Designing a minibinder for an HPt domain from Duganella violaceicalia

The target is an HPt domain-containing protein from Duganella violaceicalia, possibly just one domain of it. The site is a mostly helical surface where hydrophobic side chains lie among charged and polar ones. An 80-residue minibinder meets it with two helices.

Target sequence: MQQSRAALLDLEELQDIYDDGALRVLLVQVRQHLTTDAASMHTEAASGAFADCTTTIHRLKSMLMFLSGERLRADFEDVEAALLNAPSAIATTLLRLQQQLDRFDAELAEALARLP

Starting binder: MSSLSEEEKRSLKKEIRKAFMDVLLVLLKIYNEVEEEEEEEEEDEEIKEELEELKEIIDILFELIPAVYDIFNELIDKID

Backbone model:
């Protein structure tokens, strides 16, 4: 297993784009939306609201792809494929995505603590 | 010889990434404002329906952002 050795958050590139104040605001807002949308995707999938879940996944994907580059894309694409082709497998796929989102959120918290 | 150097391609990708992050922040702000108005509206079902339609439009934009971003990066990589 090699995935946990590289950071998910593309912090160095973002620091090249944004000053620390702007980056702090961005990361705080991302954490708030991440928490809300991650909870929604599970609730929506559990209740069979798969169209709503798809919308939530698209929002999360858009929010995170610019912060993480390609490193989370495969996890999102797995969920999108399950929603389209095999919703009965969605709970397992969402748990896998959630593990990556938890890692990502921990990196967001660490980055915020280290910003001046 | 190519028409754009690798350094120029990298610089363009950074500009596009920043532009898309800036648009994302605006969309999230608008989405939150619409949700706040929807929560404040207690009685008028027509207004609530209009606010839901606006959220649907914003959700379409969230769906398009990754696809458009990918297209821009592919175009930059293909410039000779």
């Amino acid at each position: 297993m090699q995935q946990s050795r590289a950071a998910l958050l593309d912090l160095e590139e973002l620091q090249d784009i944004y000053d620390d104040g702007a980056l702090r605001v961005l990361l705080v807002q991302v954490r708030q939306h991440l928490t809300t949308d991650a909870a929604s995707m599970h609730t929506e999938a559990a209740s069979g609201a798969f169209a709503d879940c798809t919308t939530t996944i698209h929002r999360l994907k858009s929010m995170l792809m610019f912060l993480s580059g390609e490193r989370l894309r495969a996890d999102f694409e797995d969920v999108e494929a399950a929603l389209l082709n095999a919703p009965s497998a969605i709970a397992t796929t969402l748990l896998r995505l959630q593990q990556q989102l938890d890692r990502f959120d921990a990196e967001l918290a660490e980055a915020l603590a280290r910003l001046p | 010889m190519s028409s754009l150097s690798e350094e120029e391609k990298r610089s363009l990708k950074k500009e596009i990434r920043k532009a898309f992050m800036d648009v994302l922040l605006v969309l999230l702000k608008i989405y939150n404002e619409v949700e706040e108005e929807e929560e404040e509206e207690e009685e008028d079902e027509e207004i609530k329906e209009e606010l839901e339609e606006l959220k649907e439009i914003i959700d379409i934009l969230f769906e398009l952002i990754p696809a458009v971003y990918d297209i821009f990066n592919e175009l930059i990589d293909k410039i000779d």

All structures and outcomes here are computed rather than measured, and may be mistaken. Each round alters the running best and is compared with it. Residues belong to the binder unless marked as the target's.

Round 1. What does Pro66Leu do to target engagement? Result: Stronger engagement is predicted. In the second helix, proline rests against target Ser62 and Met65; leucine keeps both and reaches target Lys61 and Phe66. A longer hydrophobic side chain that also suits a helix plausibly outweighs contacts lost at Asn32 and Tyr69. Leu66 is carried forward.

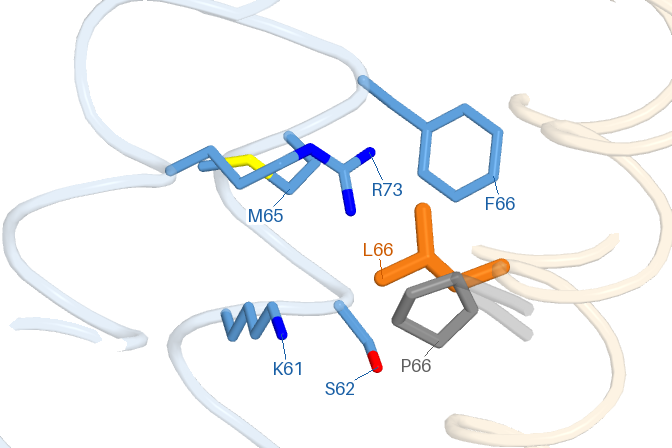
Pro66Leu beside target Lys61, Ser62, Met65 and Phe66, with the old side chain gray, the new one orange and target residues blue. Dashes in these pictures mark polar contacts in a single prediction; a bond that most other predictions lack is treated as absent in the text.

Round 2. Is Leu28Asn bad news for binding? Result: Yes, predicted binding suffers greatly. In the first helix, leucine lies against target His33 and Met63. Asparagine still touches Met63 and hydrogen-bonds to His33, but Leu24 loses target Met63 and Asp59 loses its salt bridge to target Arg59. A small polar group seems a poor replacement for hydrophobic bulk here.

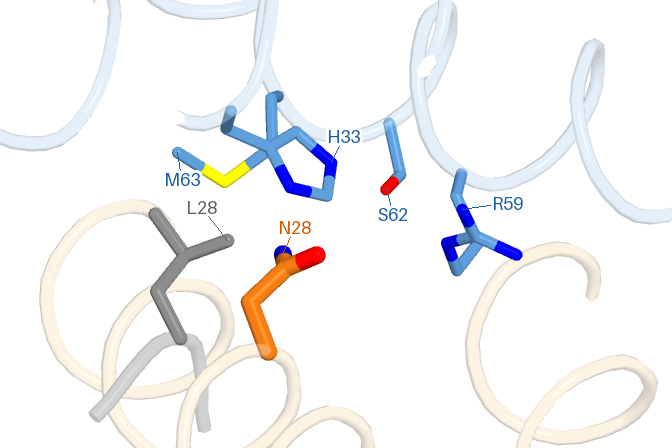
Leu28Asn with target His33 and Met63.

Round 3. Do Asp22Thr and Leu66Ile make the binder less effective? Result: Yes, it is predicted to be less effective. Threonine gives up aspartate's hydrogen bond to target Tyr18. Isoleucine, branched nearer the backbone, keeps target Lys61 and Ser62 but misses Met65 and Phe66. Either loss could be responsible.

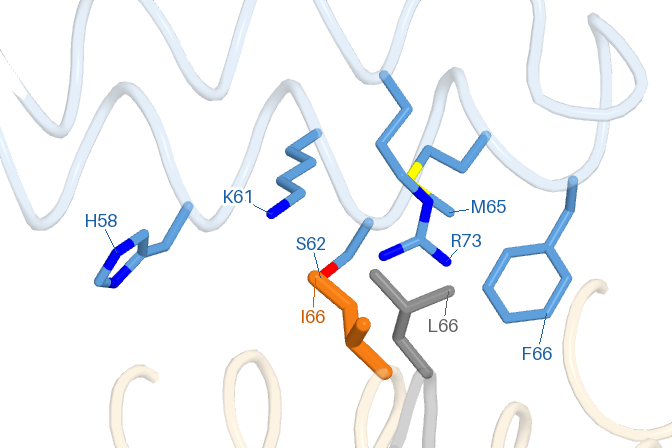
Leu66Ile with target Lys61, Ser62, Met65 and Phe66.

Round 4. Does Arg17His improve binding? Result: No, modelled binding is worse. Arginine, in the first helix, forms salt bridges with target Asp10 and Glu13 and lies along target Ile17. Shorter and mostly uncharged, histidine retains only the packing and backbone hydrogen bond with target Phe66. This acidic patch appears to need reach and positive charge.

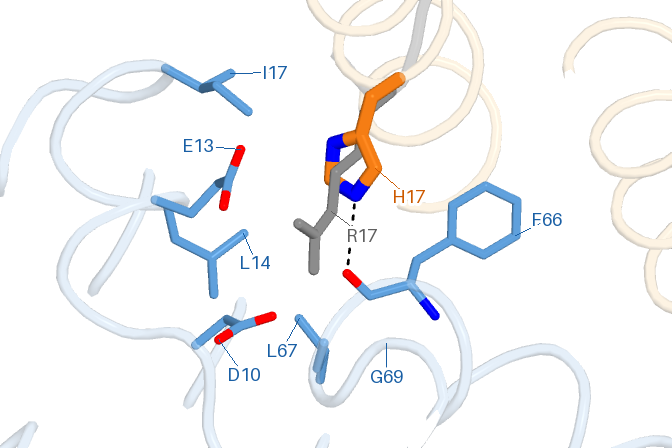
Arg17His with target Asp10, Glu13, Ile17 and Phe66.

Round 5. How do Lys14His and Asp59Thr affect complex formation? Result: It is predicted to be disfavoured. Histidine touches target Ile17, as lysine does. On the second helix, threonine trades aspartate's salt bridge with target Arg59 for a hydrogen bond and packing, and leaves target Thr55. The two effects cannot be separated.

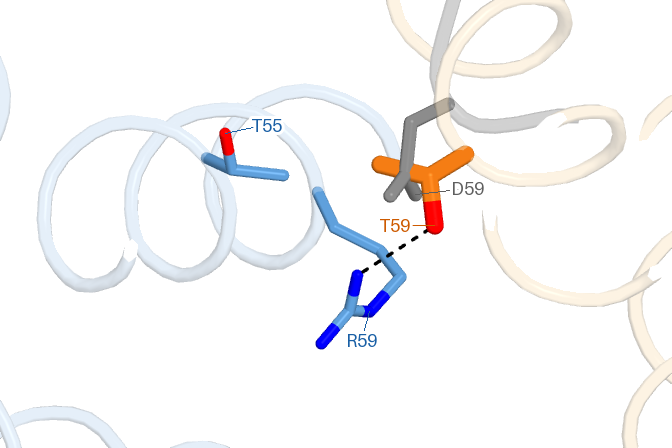
Asp59Thr with target Thr55 and Arg59.

Round 6. What follows for engagement from Lys14Asp with Asp59Glu? Result: Far weaker engagement is predicted. No reliable bound arrangement emerges, so new contacts cannot be read. Aspartate may be repelled by target Asp16, which pairs with Lys14 in the starting design, or the longer glutamate may fit poorly by target Thr55 and Arg59.

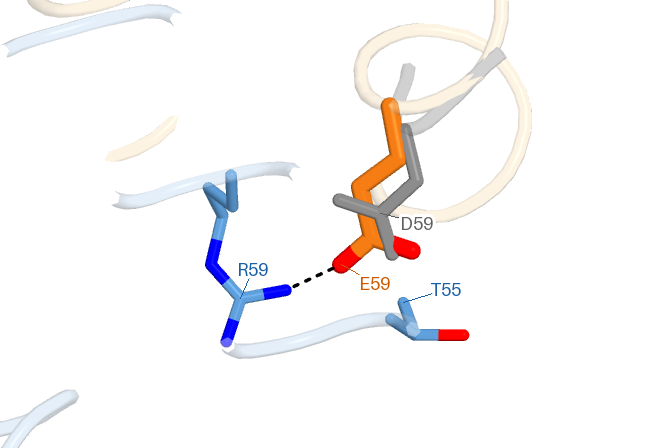
Asp59Glu with target Thr55 and Arg59.

Round 7. Does Phe62His harm binding? Result: Yes, predicted binding falls sharply. Phenylalanine, on the second helix, lies against target Arg59, with a backbone hydrogen bond to target Ser62. With histidine the binder cannot be placed with any certainty, which suggests that a smaller, polar ring cannot do this job.

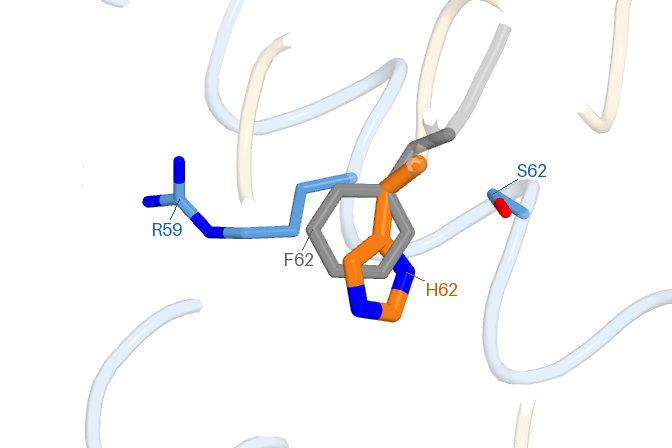
Phe62His with target Arg59 and Ser62.

Round 8. Is the binder less effective with Lys14Ile and Leu28His? Result: Yes, much less so in the prediction. Isoleucine only grazes target Ile17. Histidine keeps target His33 and Met63 and adds Arg59, but Leu24 again loses target Met63. That echoes the polar substitution in round 2, although Ile14 may share the blame.

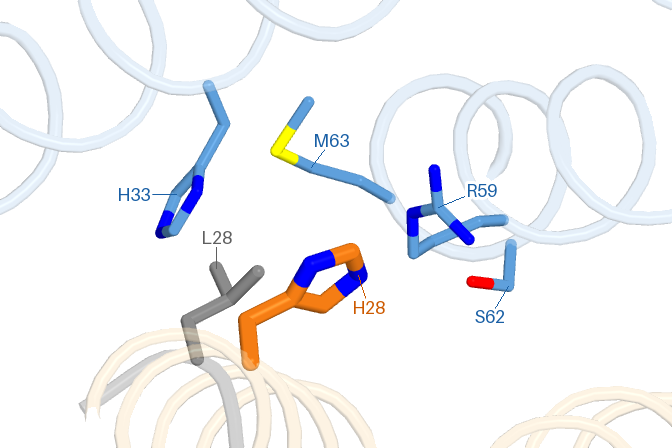
Leu28His with target His33, Arg59 and Met63.

Round 9. Do Leu28Met and Asp70Glu help the binder bind? Result: Yes, predicted binding goes up. Methionine keeps target His33 and Met63, reaches target Val30 and adds a backbone hydrogen bond with His33. Glutamate preserves aspartate's salt bridge to target Arg73. Methionine's flexible hydrophobic reach is the likelier cause, though it is not tested alone. Both are carried forward.

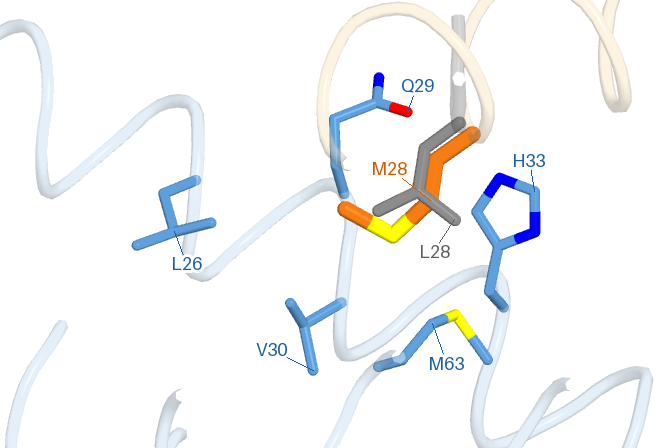
Leu28Met with target Val30, His33 and Met63.

Round 10. What do Met21Ile and Asp59Asn mean for complex formation? Result: It is predicted to be favoured. Isoleucine stays against target Tyr18 and Phe66, exchanging target Leu14 for Leu26 in this hydrophobic patch. Asparagine keeps target Thr55 and replaces the salt bridge to target Arg59 with a hydrogen bond. Neither earns sole credit, but a negative charge at 59 appears dispensable. Both join the running best.

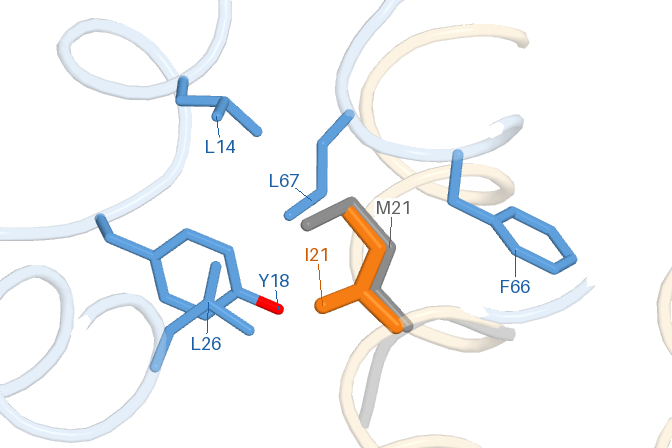
Met21Ile with target Leu14, Tyr18, Leu26 and Phe66.

Round 11. How does engagement respond to Lys29Gln? Result: Little change is expected. Lysine, on the first helix, touches target Gln29, whereas glutamine scarcely does. That contact seems to contribute little, and the running best keeps lysine.

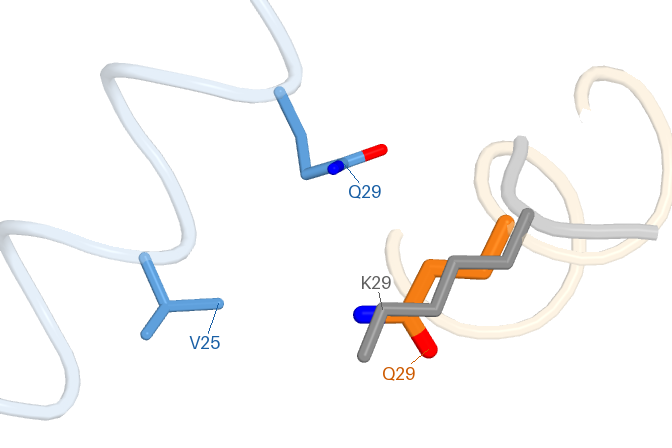
Lys29Gln with target Gln29.

Round 12. Does binding suffer from Tyr31Phe? Result: No, the prediction is about neutral. Removing the hydroxyl removes a hydrogen bond to target Arg59, but the ring still lies against that arginine. The hydroxyl therefore looks optional. Tyr31 stays.

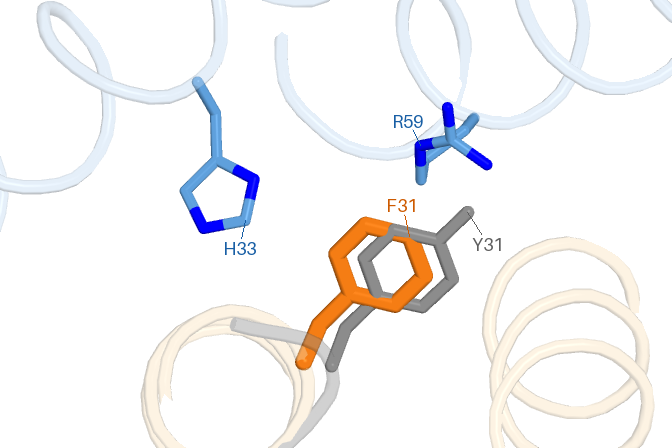
Tyr31Phe with target His33 and Arg59.

Round 13. Do Arg17Tyr and Leu24Gly reduce the binder's effectiveness? Result: Yes, a large loss is predicted. Tyrosine contacts target Glu13, Leu14, Ile17 and Phe66 but cannot make arginine's salt bridges. Glycine all but abandons target Met63 and may loosen the first helix, where Leu25 and Met28 also lose contacts. Both substitutions could contribute.

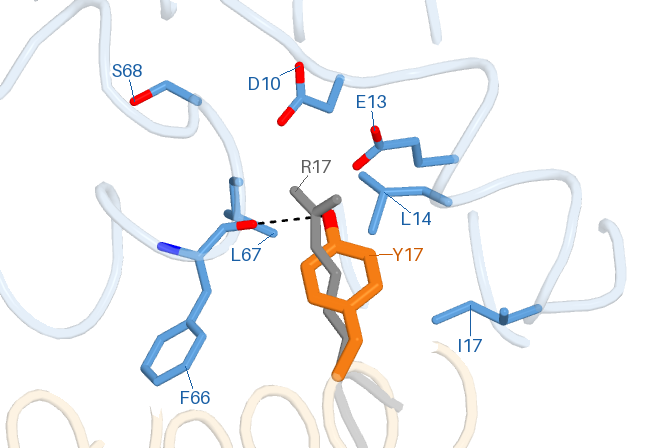
Arg17Tyr with target Asp10, Glu13, Leu14, Ile17 and Phe66.

Round 14. Is binding better with Lys14Ile and Asp22Arg? Result: No, it is computed to be worse. Isoleucine touches target Ile17 but forfeits lysine's salt bridge to target Asp16. Arginine loses aspartate's hydrogen bond to target Tyr18. Each removes a polar link, and their shares are unknown.

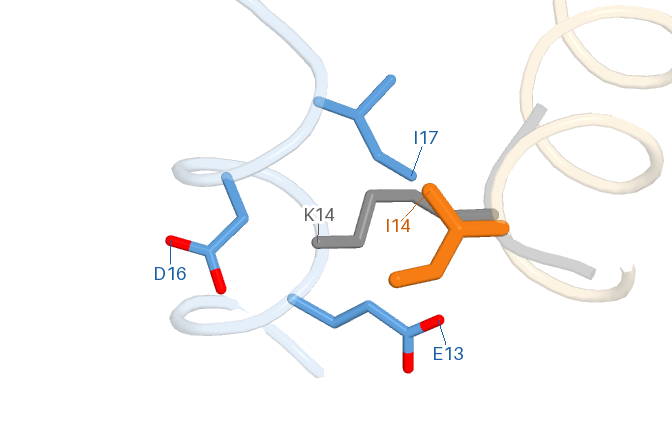
Lys14Ile with target Glu13, Asp16 and Ile17.

Round 15. What effect has Glu70Leu on complex formation? Result: It is predicted to be essentially unaffected. Leucine drops the salt bridge to target Arg73 and only brushes that residue and target Met65. The bridge may be worth little because target Glu70, a like charge, is nearby. The binder keeps its glutamate.

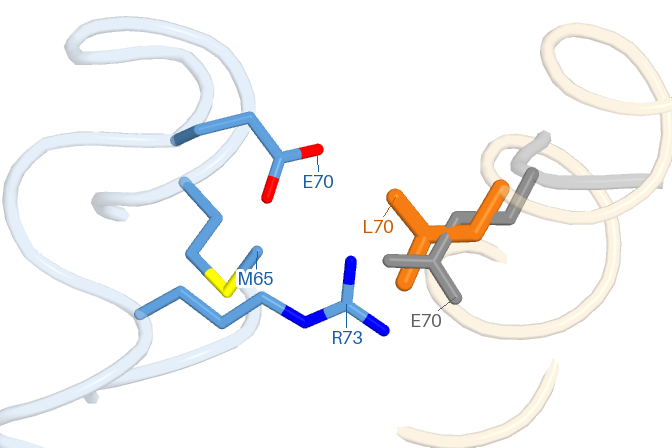
Glu70Leu with target Met65, Glu70 and Arg73.

Round 16. What is the consequence of Ile65Asn for engagement? Result: Stronger engagement is predicted. Isoleucine, on the second helix, packs against target Phe66, which asparagine hardly reaches. Meanwhile Met28 gains target Gln29 and Phe62 gains target Met63. The helices may settle differently, but the contacts do not clearly explain the gain. Asn65 is carried forward.

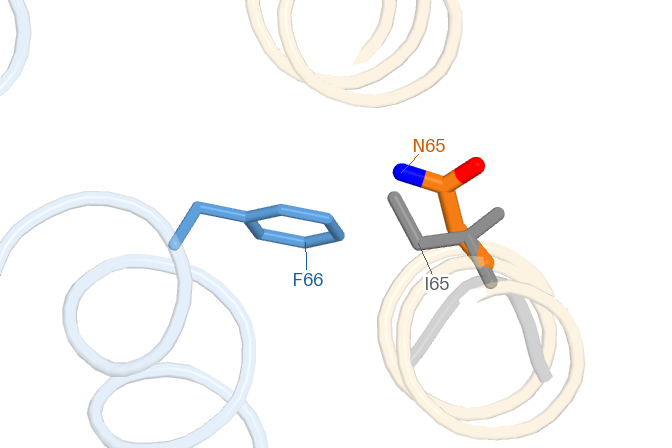
Ile65Asn with target Phe66.

Round 17. Is Asn32Ser a setback for binding? Result: No, predicted binding is about the same. Asparagine, on the first helix, hydrogen-bonds to target Gln29 and His33. The shorter serine keeps only the bond to His33, and Tyr31 loses its contact with that histidine. A small polar side chain seems sufficient. Asn32 stays.

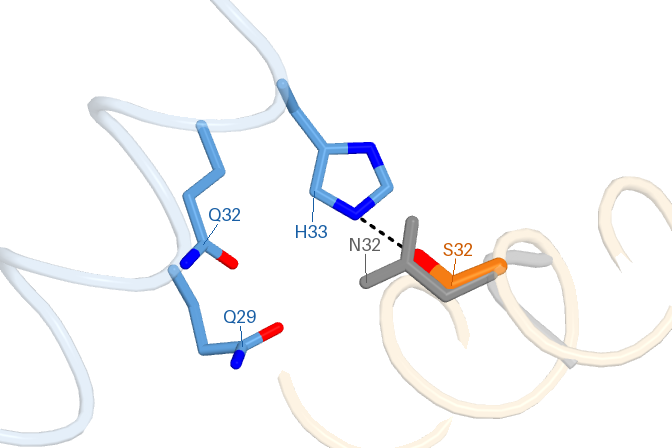
Asn32Ser with target Gln29, Gln32 and His33.

The best design overall comes from round 16 and carries Met21Ile, Leu28Met, Asp59Asn, Ile65Asn, Pro66Leu and Asp70Glu. It is predicted to bind far better than the starting design, with a confidently modelled interface.

Final binder: MSSLSEEEKRSLKKEIRKAFIDVLLVLMKIYNEVEEEEEEEEEDEEIKEELEELKEIINILFELNLAVYEIFNELIDKID

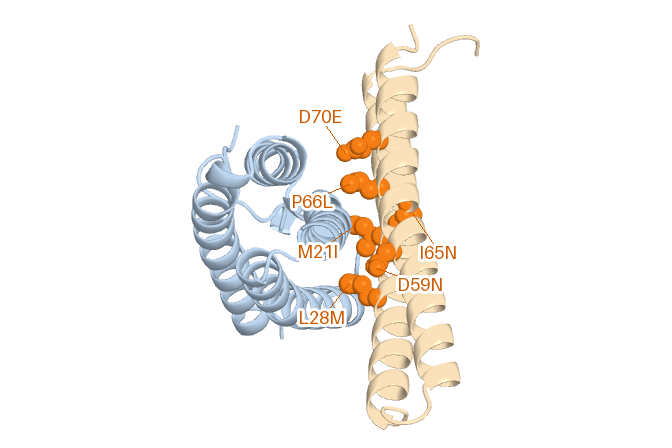
The whole final complex, with the target pale blue, the binder pale orange and side chains that differ from the start as orange spheres.

For this target, the predictions favour a hydrophobic centre: leucine at 66 against target Met65 and Phe66, methionine at 28 by target Val30, His33 and Met63, and phenylalanine at 62 against target Arg59. Ile21 and Leu24 extend that surface. Around it they favour arginine at 17 for the acidic patch at target Asp10 and Glu13, and asparagine at 65. Lys14 by target Asp16, Asp22 by target Tyr18 and Asn59 by target Arg59 complete the polar rim. The evidence for positions 14, 21, 22, 24 and 59, and for methionine over leucine at 28, comes only from paired substitutions.

Positions 29, 31, 32 and 70 tolerate the replacements tried. The predictions argue against polar side chains at 28, histidine at 62 and loss of the charge at 17, and, less certainly, against glycine at 24, isoleucine at 66 and an acid at 14.